# Reading a nanobody interface, mutation by mutation

An isoleucine on a loop of the target offers a binder two things at once: a greasy side chain to lean against and a backbone to pair with. Around it lie a glycine, two adjacent prolines and helices bearing acidic residues. The target is an unannotated protein from an Actinomycetes bacterium, possibly a single domain of it, and the binder is a 126-residue nanobody.

Target sequence: MIDMDAPQVAMQRGKELSEKLRAVNGVVEVRGKGLLLAAELKPELDAKKIASQLLDQGLIVNGVTSHALRLAPPLTVSSAEIDEAISIIKQVVQ

Starting nanobody: DVQLVESGGGLVQAGGSLRVSCAASGRTSSINAMGWFRQAPGKEREFVAAIIWGNGNTYYADSVKGRFTISRDSAKNTVYLQMNSLKPEDTAVYYCAAITPEFGILVRFQSSYDYWGQGTQVTVSS

In silico complex, binder last:
Amino acid sequence: MIDMDAPQVAMQRGKELSEKLRAVNGVVEVRGKGLLLAAELKPELDAKKIASQLLDQGLIVNGVTSHALRLAPPLTVSSAEIDEAISIIKQVVQ
Amino acid sequence: DVQLVESGGGLVQAGGSLRVSCAASGRTSSINAMGWFRQAPGKEREFVAAIIWGNGNTYYADSVKGRFTISRDSAKNTVYLQMNSLKPEDTAVYYCAAITPEFGILVRFQSSYDYWGQGTQVTVSS
Repeated sequence: MIDMDAPQVAMQRGKELSEKLRAVNGVVEVRGKGLLLAAELKPELDAKKIASQLLDQGLIVNGVTSHALRLAPPLTVSSAEIDEAISIIKQVVQ
Repeated sequence: DVQLVESGGGLVQAGGSLRVSCAASGRTSSINAMGWFRQAPGKEREFVAAIIWGNGNTYYADSVKGRFTISRDSAKNTVYLQMNSLKPEDTAVYYCAAITPEFGILVRFQSSYDYWGQGTQVTVSS
């Protein structure tokens, strides 16, 4: 049994999350490595206000600047969890 | 490190009420949210309720909404789950859990929680 799968799965999930974040209207760029990502928002959006609205929907972000949301989901995050998180982000950001 | 200790479980008749508590100790200033999960025999552990530490917002599983209330005492680093109108299907071990600086995605996912208590048994007789 090969125990190298956890880093590869984390990279795969990070790519999945990054691609889905880039598809959100209002996200202009996604930066980061693996599951440590930052979603840069359109300049007219207030990232702190958006983070507060995400929290109201039960979505916790790692950090926030005036223009970016930082996400650091657990290594065990599933595609279904990513999809639900993206749905909430779309509701708040778009 | 955060340590979580549940208490208050027991046997109660259907239609009755019970309150379970979870006291957090250790590095409690790092707690972002606390929640309750439950596991019935032969079933997977499921989300029950959560509370965001900073703003007090609460979230409930559909199966308990309107019957259960999660609350906190910030001075004591304690969360409570008031369970009313209990049904036999509420029988389970109830686990307290905490999200610390690890940033999960959603409070209803058990994968977001870093620390877990040992659980307290709630049994609802018909």

All structures and binding changes here come from a computational model, and none is measured. Numbering runs sequentially along each chain and follows no antibody scheme. Target residues are identified as such, and all others belong to the binder.

At the start, the nanobody's third binding loop, CDR3, pairs its backbone with target Ile60 and Gly58 and reaches target Glu81 and Glu84. CDR2 meets target Leu55 through Gly58. Each trial mutates the parent sequence, meaning the best design so far, and only improvements are carried forward.

## G104N

Does G104N make the binder stick better in the model? No, it makes predicted binding worse.

Gly104 in CDR3 only grazes target Ile60, Ala72 and Pro74, and with asparagine there the binder cannot be placed reliably. Glycine may allow a turn or a close approach that a side chain hinders.

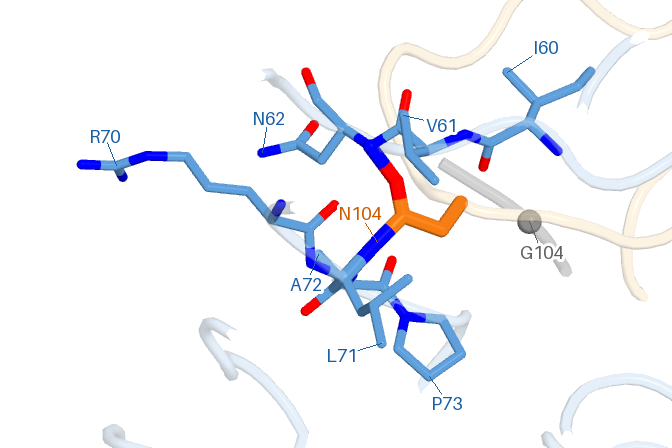
G104N near target Ile60, Ala72 and Pro73, with the old residue gray, the new one orange and target residues blue. In every panel, a dashed line is a polar contact in that particular model; the discussion ignores those that don't recur across predictions.

## A33N and S111P

If A33N and S111P are made, does predicted binding suffer? Yes, it suffers.

Ala33 in CDR1 brushes target Ile60, while Ser111 in CDR3 hydrogen-bonds to target Glu81. The variant has no dependable modelled position. Proline removes the serine hydroxyl, and asparagine puts a polar group near a hydrophobic side chain, so either mutation could be responsible.

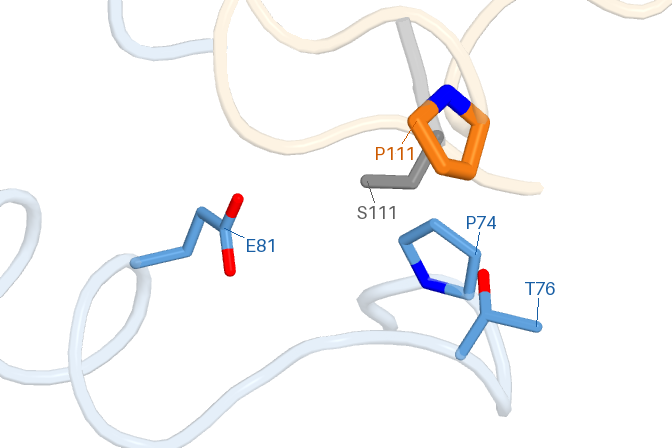
S111P beside target Pro74, Thr76 and Glu81.

## E102S and R108K

Does the E102S and R108K variant gain or lose predicted affinity? Neither; it is about unchanged, and the parent sequence stays.

In CDR3, Glu102 skims target Ala72, and serine likewise makes only faint contact, with target Asn62 and Ala72. Lys108 preserves the salt bridge that Arg108 makes to target Glu84, which suggests that either positive side chain can serve.

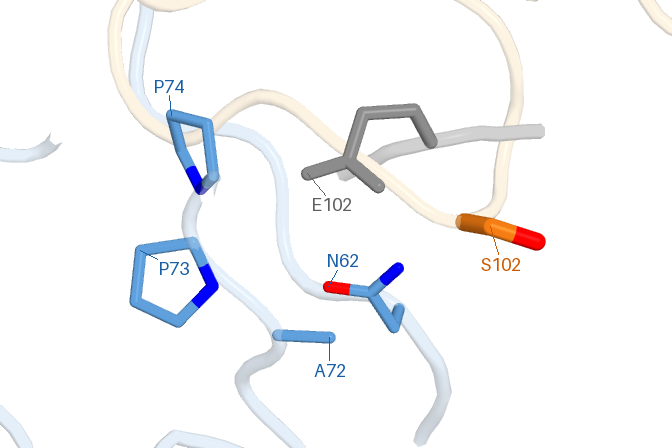
E102S near target Asn62 and Ala72.

## Y59F

How does Y59F change modelled binding? It boosts it, and Phe59 enters the parent sequence.

Tyr59 in CDR2 hydrogen-bonds to the backbone of target Leu55, Asp56 and Gly58, and rests against target Asp56 through Gly58. Phenylalanine gives up those bonds but stays against target Gln57 and Gly58. The contacts alone do not explain the gain. Perhaps the hydroxyl's bonds fail to repay the cost of taking it out of water.

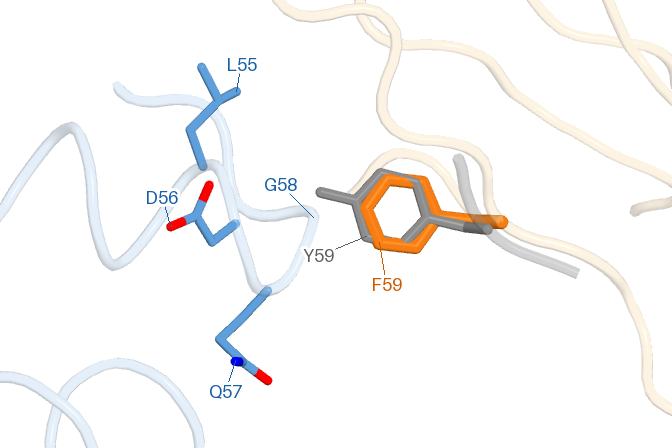
Y59F against target Leu55, Asp56, Gln57 and Gly58.

## W53L and L106F

Would you agree that W53L with L106F gives a better predicted binder than the parent sequence? The model disagrees; it predicts worse binding.

Trp53 in CDR2 has no consistent contact with the target, whereas Leu106 in CDR3 nestles against target Leu59, Glu84 and Ala85. The variant yields no trustworthy arrangement. The larger ring at 106 may fit poorly, or Trp53 may support the binder's own loops.

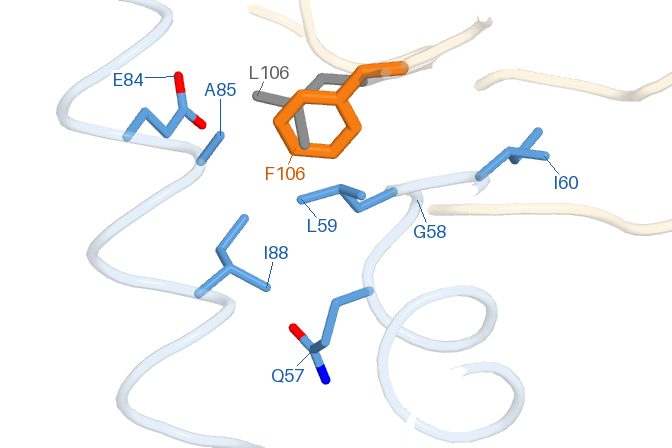
L106F among target Leu59, Glu84, Ala85 and Ile88.

## I105Y

Is I105Y predicted to make the binder stick better? No, computed binding stays roughly where it was, and isoleucine remains.

Ile105 in CDR3 lies against target Leu59 and Pro73, while tyrosine lies against target Pro74. Both keep the backbone hydrogen bond with target Ile60, so in this parent sequence one patch of packing seems to substitute for another.

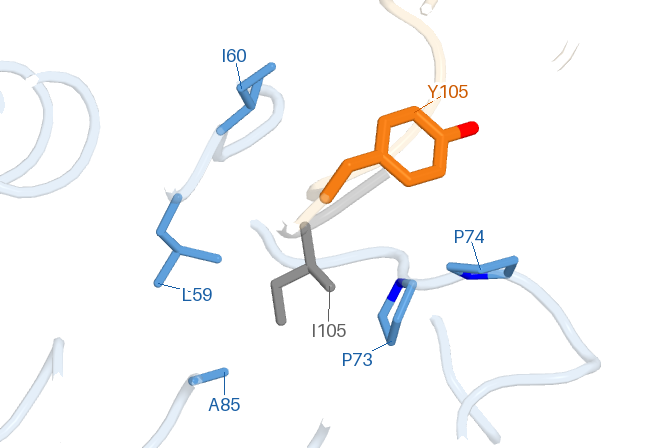
I105Y near target Leu59, Ile60, Pro73 and Pro74.

## F103L

If F103L is made, does modelled binding suffer? No, it holds steady, and the parent sequence keeps Phe103.

This CDR3 ring rests on target Ala72. Leucine makes lighter contacts spread over target Ala72, Pro73 and Pro74. An aromatic ring appears dispensable on this nonpolar patch when a flexible hydrophobic side chain replaces it.

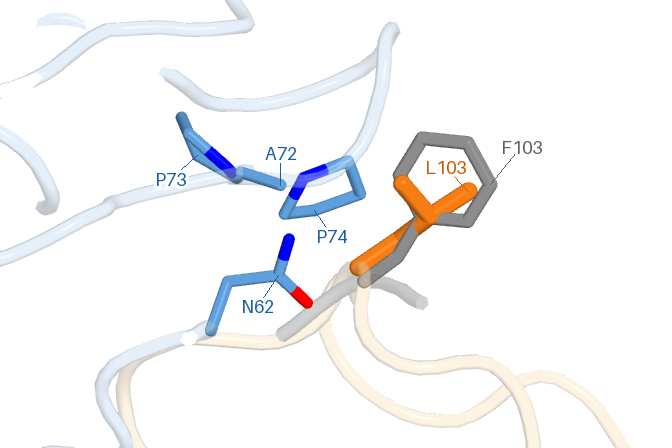
F103L beside target Ala72, Pro73 and Pro74.

## V107A

Does the V107A variant gain or lose affinity in the model? It loses predicted affinity.

Val107 in CDR3 both pairs its backbone with target Gly58 and packs against that residue. Alanine keeps the hydrogen bond but loses the packing. Glycine leaves the target's backbone open to close approach, and a lone methyl group is probably too short to cover it.

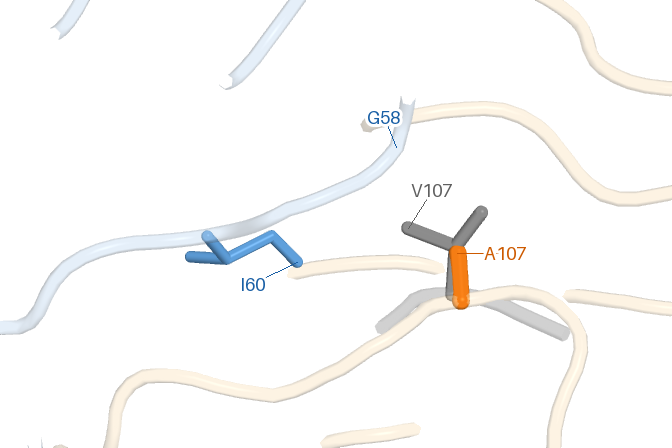
V107A next to target Gly58 and Ile60.

## N32W and V107I

What do N32W and V107I do to predicted binding? They boost it, and both join the parent sequence.

Asn32 in CDR1 hardly reaches target Ile60, but tryptophan spans target Leu55 and Ile60. Ile107 retains valine's backbone bond and packing with target Gly58. Elsewhere, Ile105 gains target Val77, and Ile52 loses target Leu55. A broad ring over two hydrophobic side chains is a plausible benefit, though the trial does not separate the mutations.

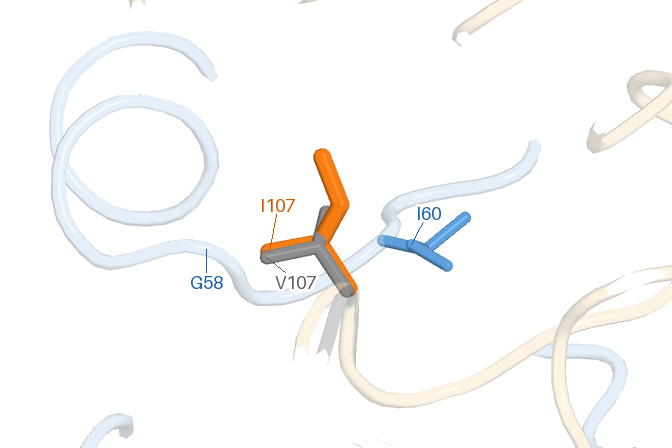
V107I beside target Gly58 and Ile60.

## P101I and G104M

Is it fair to call the P101I and G104M variant a better predicted binder? No, it is expected to bind worse.

In CDR3, Pro101 makes a backbone hydrogen bond to target Asn62, while isoleucine finds no lasting contact. Met104 keeps glycine's backbone bond with target Ala72, adds one to target Asn62, and presses on target Leu59, Leu71 and Pro73.

The neighbors shift as well. Phe103 moves from target Ala72 to target Pro73 and Pro74, Ile105 trades packing on target Pro73 for target Ile60, and Trp32 loses target Leu55. This rearrangement may cost more than the new contacts return.

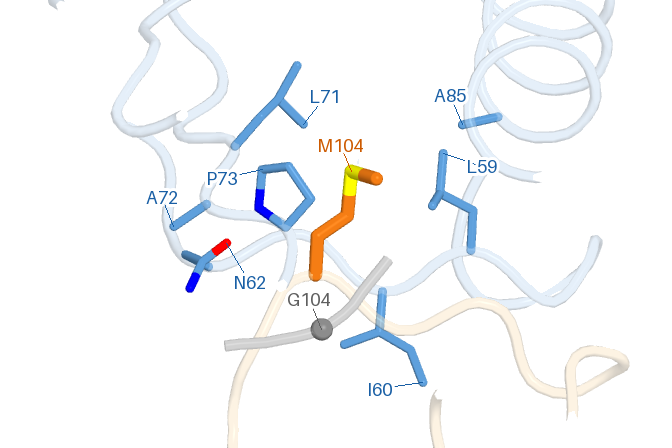
G104M among target Leu59, Asn62, Leu71, Ala72 and Pro73.

## I105Y alongside Trp32 and Ile107

Does I105Y make the current parent sequence stick better in the model? No, it makes predicted binding worse.

Tyrosine keeps isoleucine's backbone bond with target Ile60 and its contacts with target Pro73, Pro74, Val77 and Ala85, adding target Leu59. Ile52 regains target Leu55, but Pro101 loses its bond to target Asn62. The bulkier ring, tolerated earlier, may strain the loop in this setting.

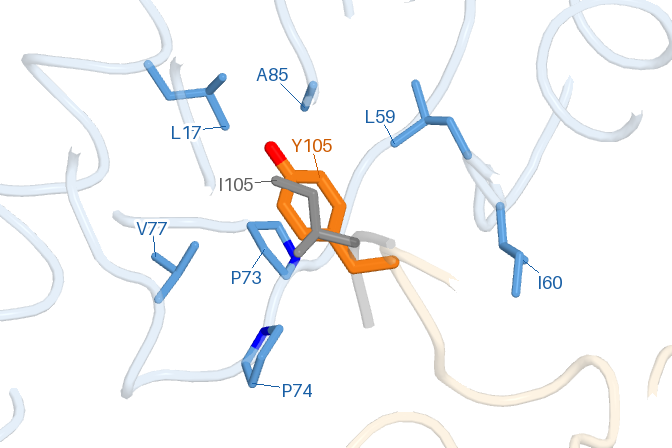
I105Y among target Leu59, Pro73, Pro74, Val77 and Ala85.

## F59Y and F109L

Would predicted binding suffer with F59Y and F109L? No, it holds steady, and neither mutation is kept.

Phe59 lies along target Asp56, Gln57 and Gly58. Tyrosine drops the target Gln57 contact and hydrogen-bonds to the backbone of target Leu55. In CDR3, Phe109 and Leu109 both rest on target Glu81, and elsewhere Ile52 picks up target Leu55. Since phenylalanine at 59 is favored on its own earlier, the two mutations may offset each other.

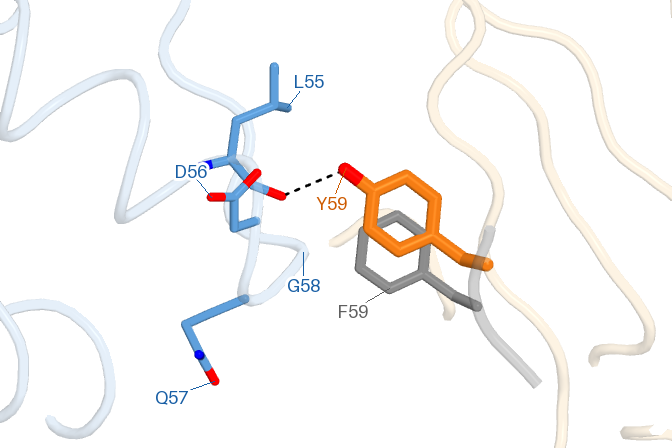
F59Y beside target Leu55, Asp56 and Gly58.

## F103H and L106F

Does the F103H and L106F variant gain or lose computed affinity? It loses it.

Histidine exchanges Phe103's packing on target Ala72 for glancing contacts with target Asn62, Ala72 and Pro74. Phe106 keeps target Leu59 and Glu84, but swaps target Ala85 for target Gly58 and Ile88. Gly104 loses its backbone bond with target Ala72, and Ile105 loses target Val77.

Both variants containing L106F fare worse, which casts suspicion on the larger ring without isolating it. Polar histidine may also suit its nonpolar patch poorly.

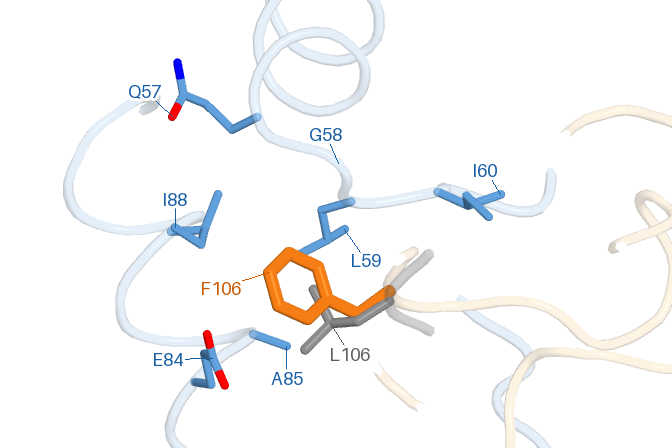
L106F near target Gly58, Leu59, Glu84 and Ile88.

## N57I and S112P

How do N57I and S112P change binding in the model? They boost predicted binding, and both are carried forward.

In CDR2, Asn57 hydrogen-bonds to target Asp56, whereas isoleucine only brushes target Leu55 and Asp56. In CDR3, Ser112 scarcely meets target Ile60, while proline packs against it. Ile52 gains target Leu55, Leu106 gains target Glu81, and Arg108 bonds to the backbone of target Gln57. Phe59 loses target Gln57, and Ile105 loses target Pro74 and Val77.

Proline may steady the loop while covering hydrophobic surface, but the credit belongs to the pair.

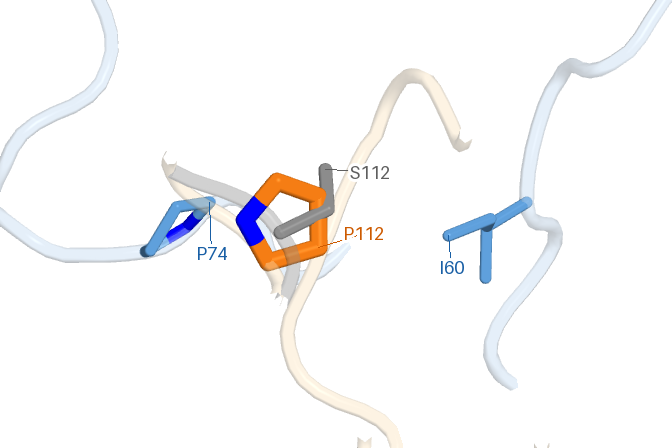
S112P with target Ile60 and Pro74.

## G104A and I107E

Would you agree that G104A with I107E makes a better predicted binder? The model disagrees; it predicts far worse binding.

In the parent sequence, Gly104 pairs with the backbone of target Ala72, and Ile107 pairs with and covers target Gly58. The variant cannot be positioned with confidence. Alanine may crowd the loop, and glutamate brings a charge where a hydrophobic side chain sits. Their shares of the loss are unresolved here.

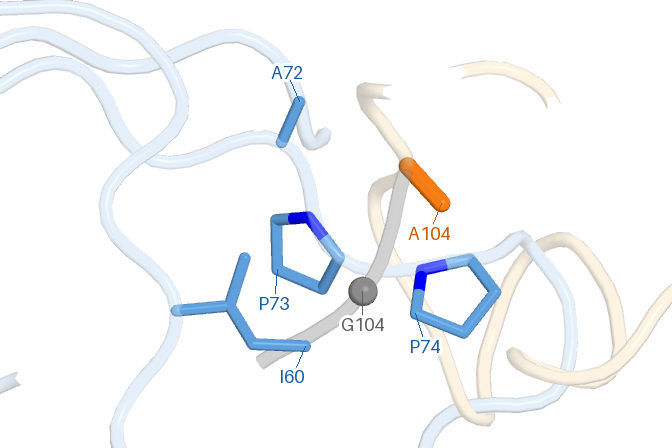
G104A, with the variant laid onto the parent sequence's pose, near target Ile60, Ala72 and Pro73.

## F103P

Is F103P expected to make the binder stick better? No, it makes predicted binding far worse.

Phe103's packing on target Ala72 gives way to faint contacts with target Asn62 and Ala72, and Arg108 loses its bond to target Gln57. Lighter contact alone is an unlikely explanation, since leucine is tolerated earlier. Proline restricts the backbone and lacks an amide hydrogen, so it probably distorts CDR3.

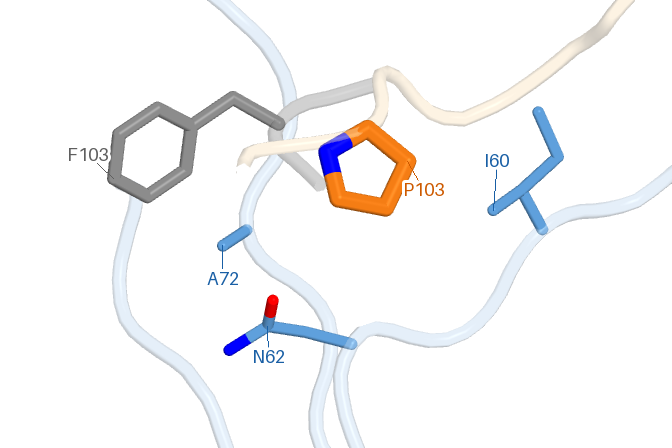
F103P near target Ile60, Asn62 and Ala72.

## I105Y alongside Ile57 and Pro112

If I105Y is made in this parent sequence, does modelled binding suffer? Yes, it does.

The backbone bond with target Ile60 survives, but side-chain packing moves from target Pro73 and Ala85 onto target Ile60. Phe103 gains target Ile60, Val61 and Asn62. Meanwhile, Trp32 loses target Leu55 and Ile60, and Gly104 loses its bond with target Ala72. Tyrosine's cost seems to depend on which surrounding contacts it disturbs.

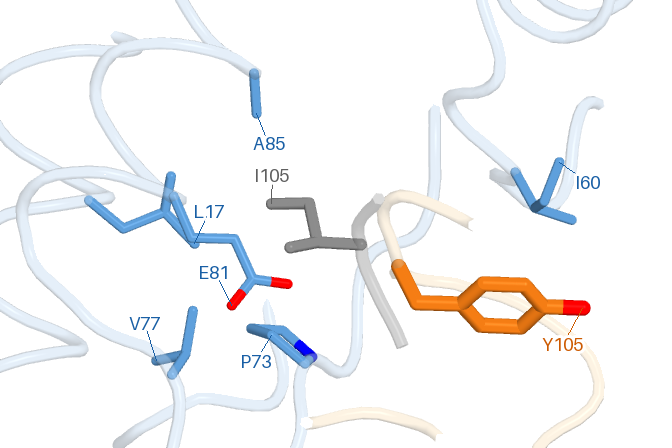
I105Y near target Ile60, Pro73, Val77 and Ala85.

## I107E

Does I107E alone gain or lose predicted affinity? It loses a great deal.

Ile107 bonds to and covers target Gly58, while the glutamate variant has no reliable bound arrangement. This mutation is therefore enough for a large predicted loss without G104A. Burying a carboxylate beside target Gly58 and Ile60 would likely strip away its water with little compensation.

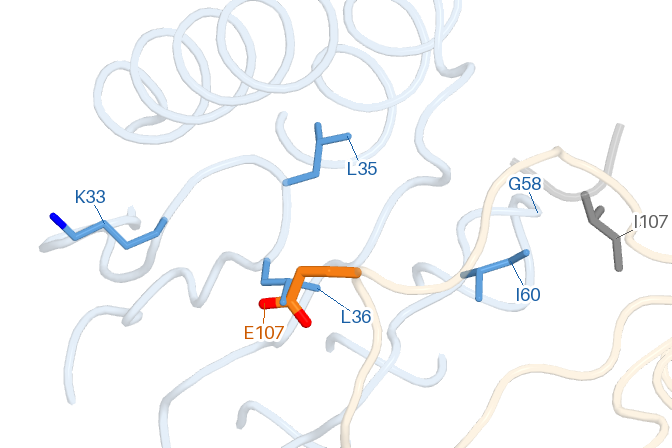
I107E, with the variant laid onto the parent sequence's pose, near target Leu36, Gly58 and Ile60.

## F109T

What does F109T do to computed binding? It boosts it, and Thr109 joins the parent sequence.

Phe109 leans on target Glu81 and Glu84. Threonine keeps the packing with target Glu81 and adds a hydrogen bond to it, although Leu106 loses target Leu59. A small hydroxyl-bearing side chain plausibly suits this acidic helix better than a hydrophobic ring does.

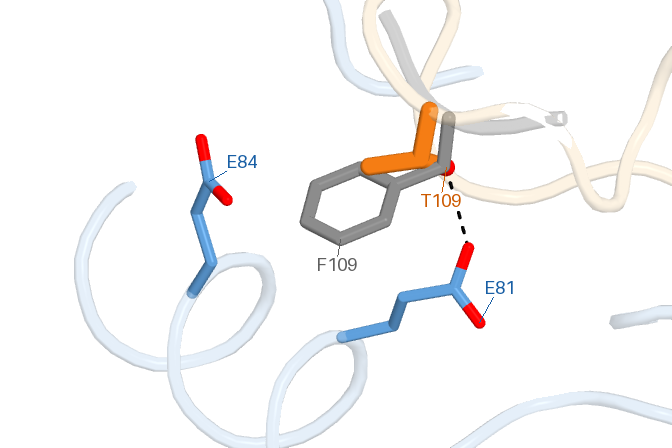
F109T beside target Glu81 and Glu84.

## N32W, N57I, Y59F, V107I, F109T and S112P together

The best design overall carries these six mutations. It is predicted to bind far better than the starting nanobody, and its interface is modelled with confidence.

Final sequence: DVQLVESGGGLVQAGGSLRVSCAASGRTSSIWAMGWFRQAPGKEREFVAAIIWGNGITFYADSVKGRFTISRDSAKNTVYLQMNSLKPEDTAVYYCAAITPEFGILIRTQSPYDYWGQGTQVTVSS

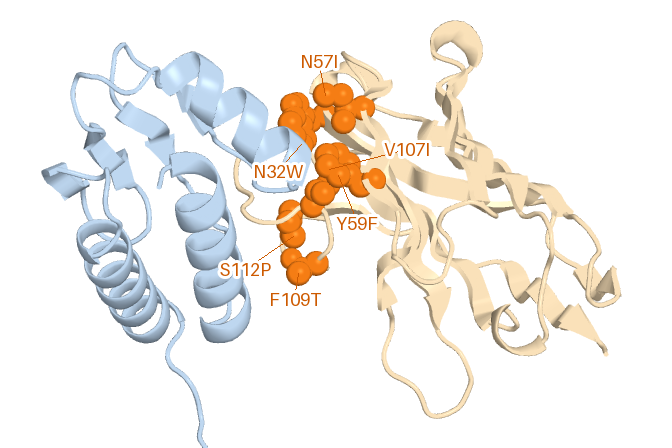
The final complex, with the target pale blue, the binder pale orange and side chains that differ from the start as orange spheres.

## What this target wants from a binder

The predictions favor a CDR3 that pairs backbone to backbone with the target: Gly104 with target Ala72, Ile105 with target Ile60, and Ile107 with target Gly58. They prefer glycine at 104, isoleucine at 105 and a branched hydrophobic residue at 107, with leucine retained at 106. Phenylalanine or leucine serves at 103.

Around this core, the favored design covers target Leu55 and Ile60 with nonpolar side chains, including Trp32, Ile52, Phe59 and Pro112. The evidence for Trp32 and Pro112 comes only from paired mutations. Target Glu81 is met by the small hydrogen-bond donors Thr109 and Ser111, while Arg108 ends up bonded to the backbone of target Gln57.

The predictions argue most strongly against glutamate at 107 and proline at 103. They also disfavor alanine at 107 and asparagine at 104, and tyrosine at 105 is neutral at best. Phenylalanine at 106 and proline at 111 deserve caution, though neither is tested alone.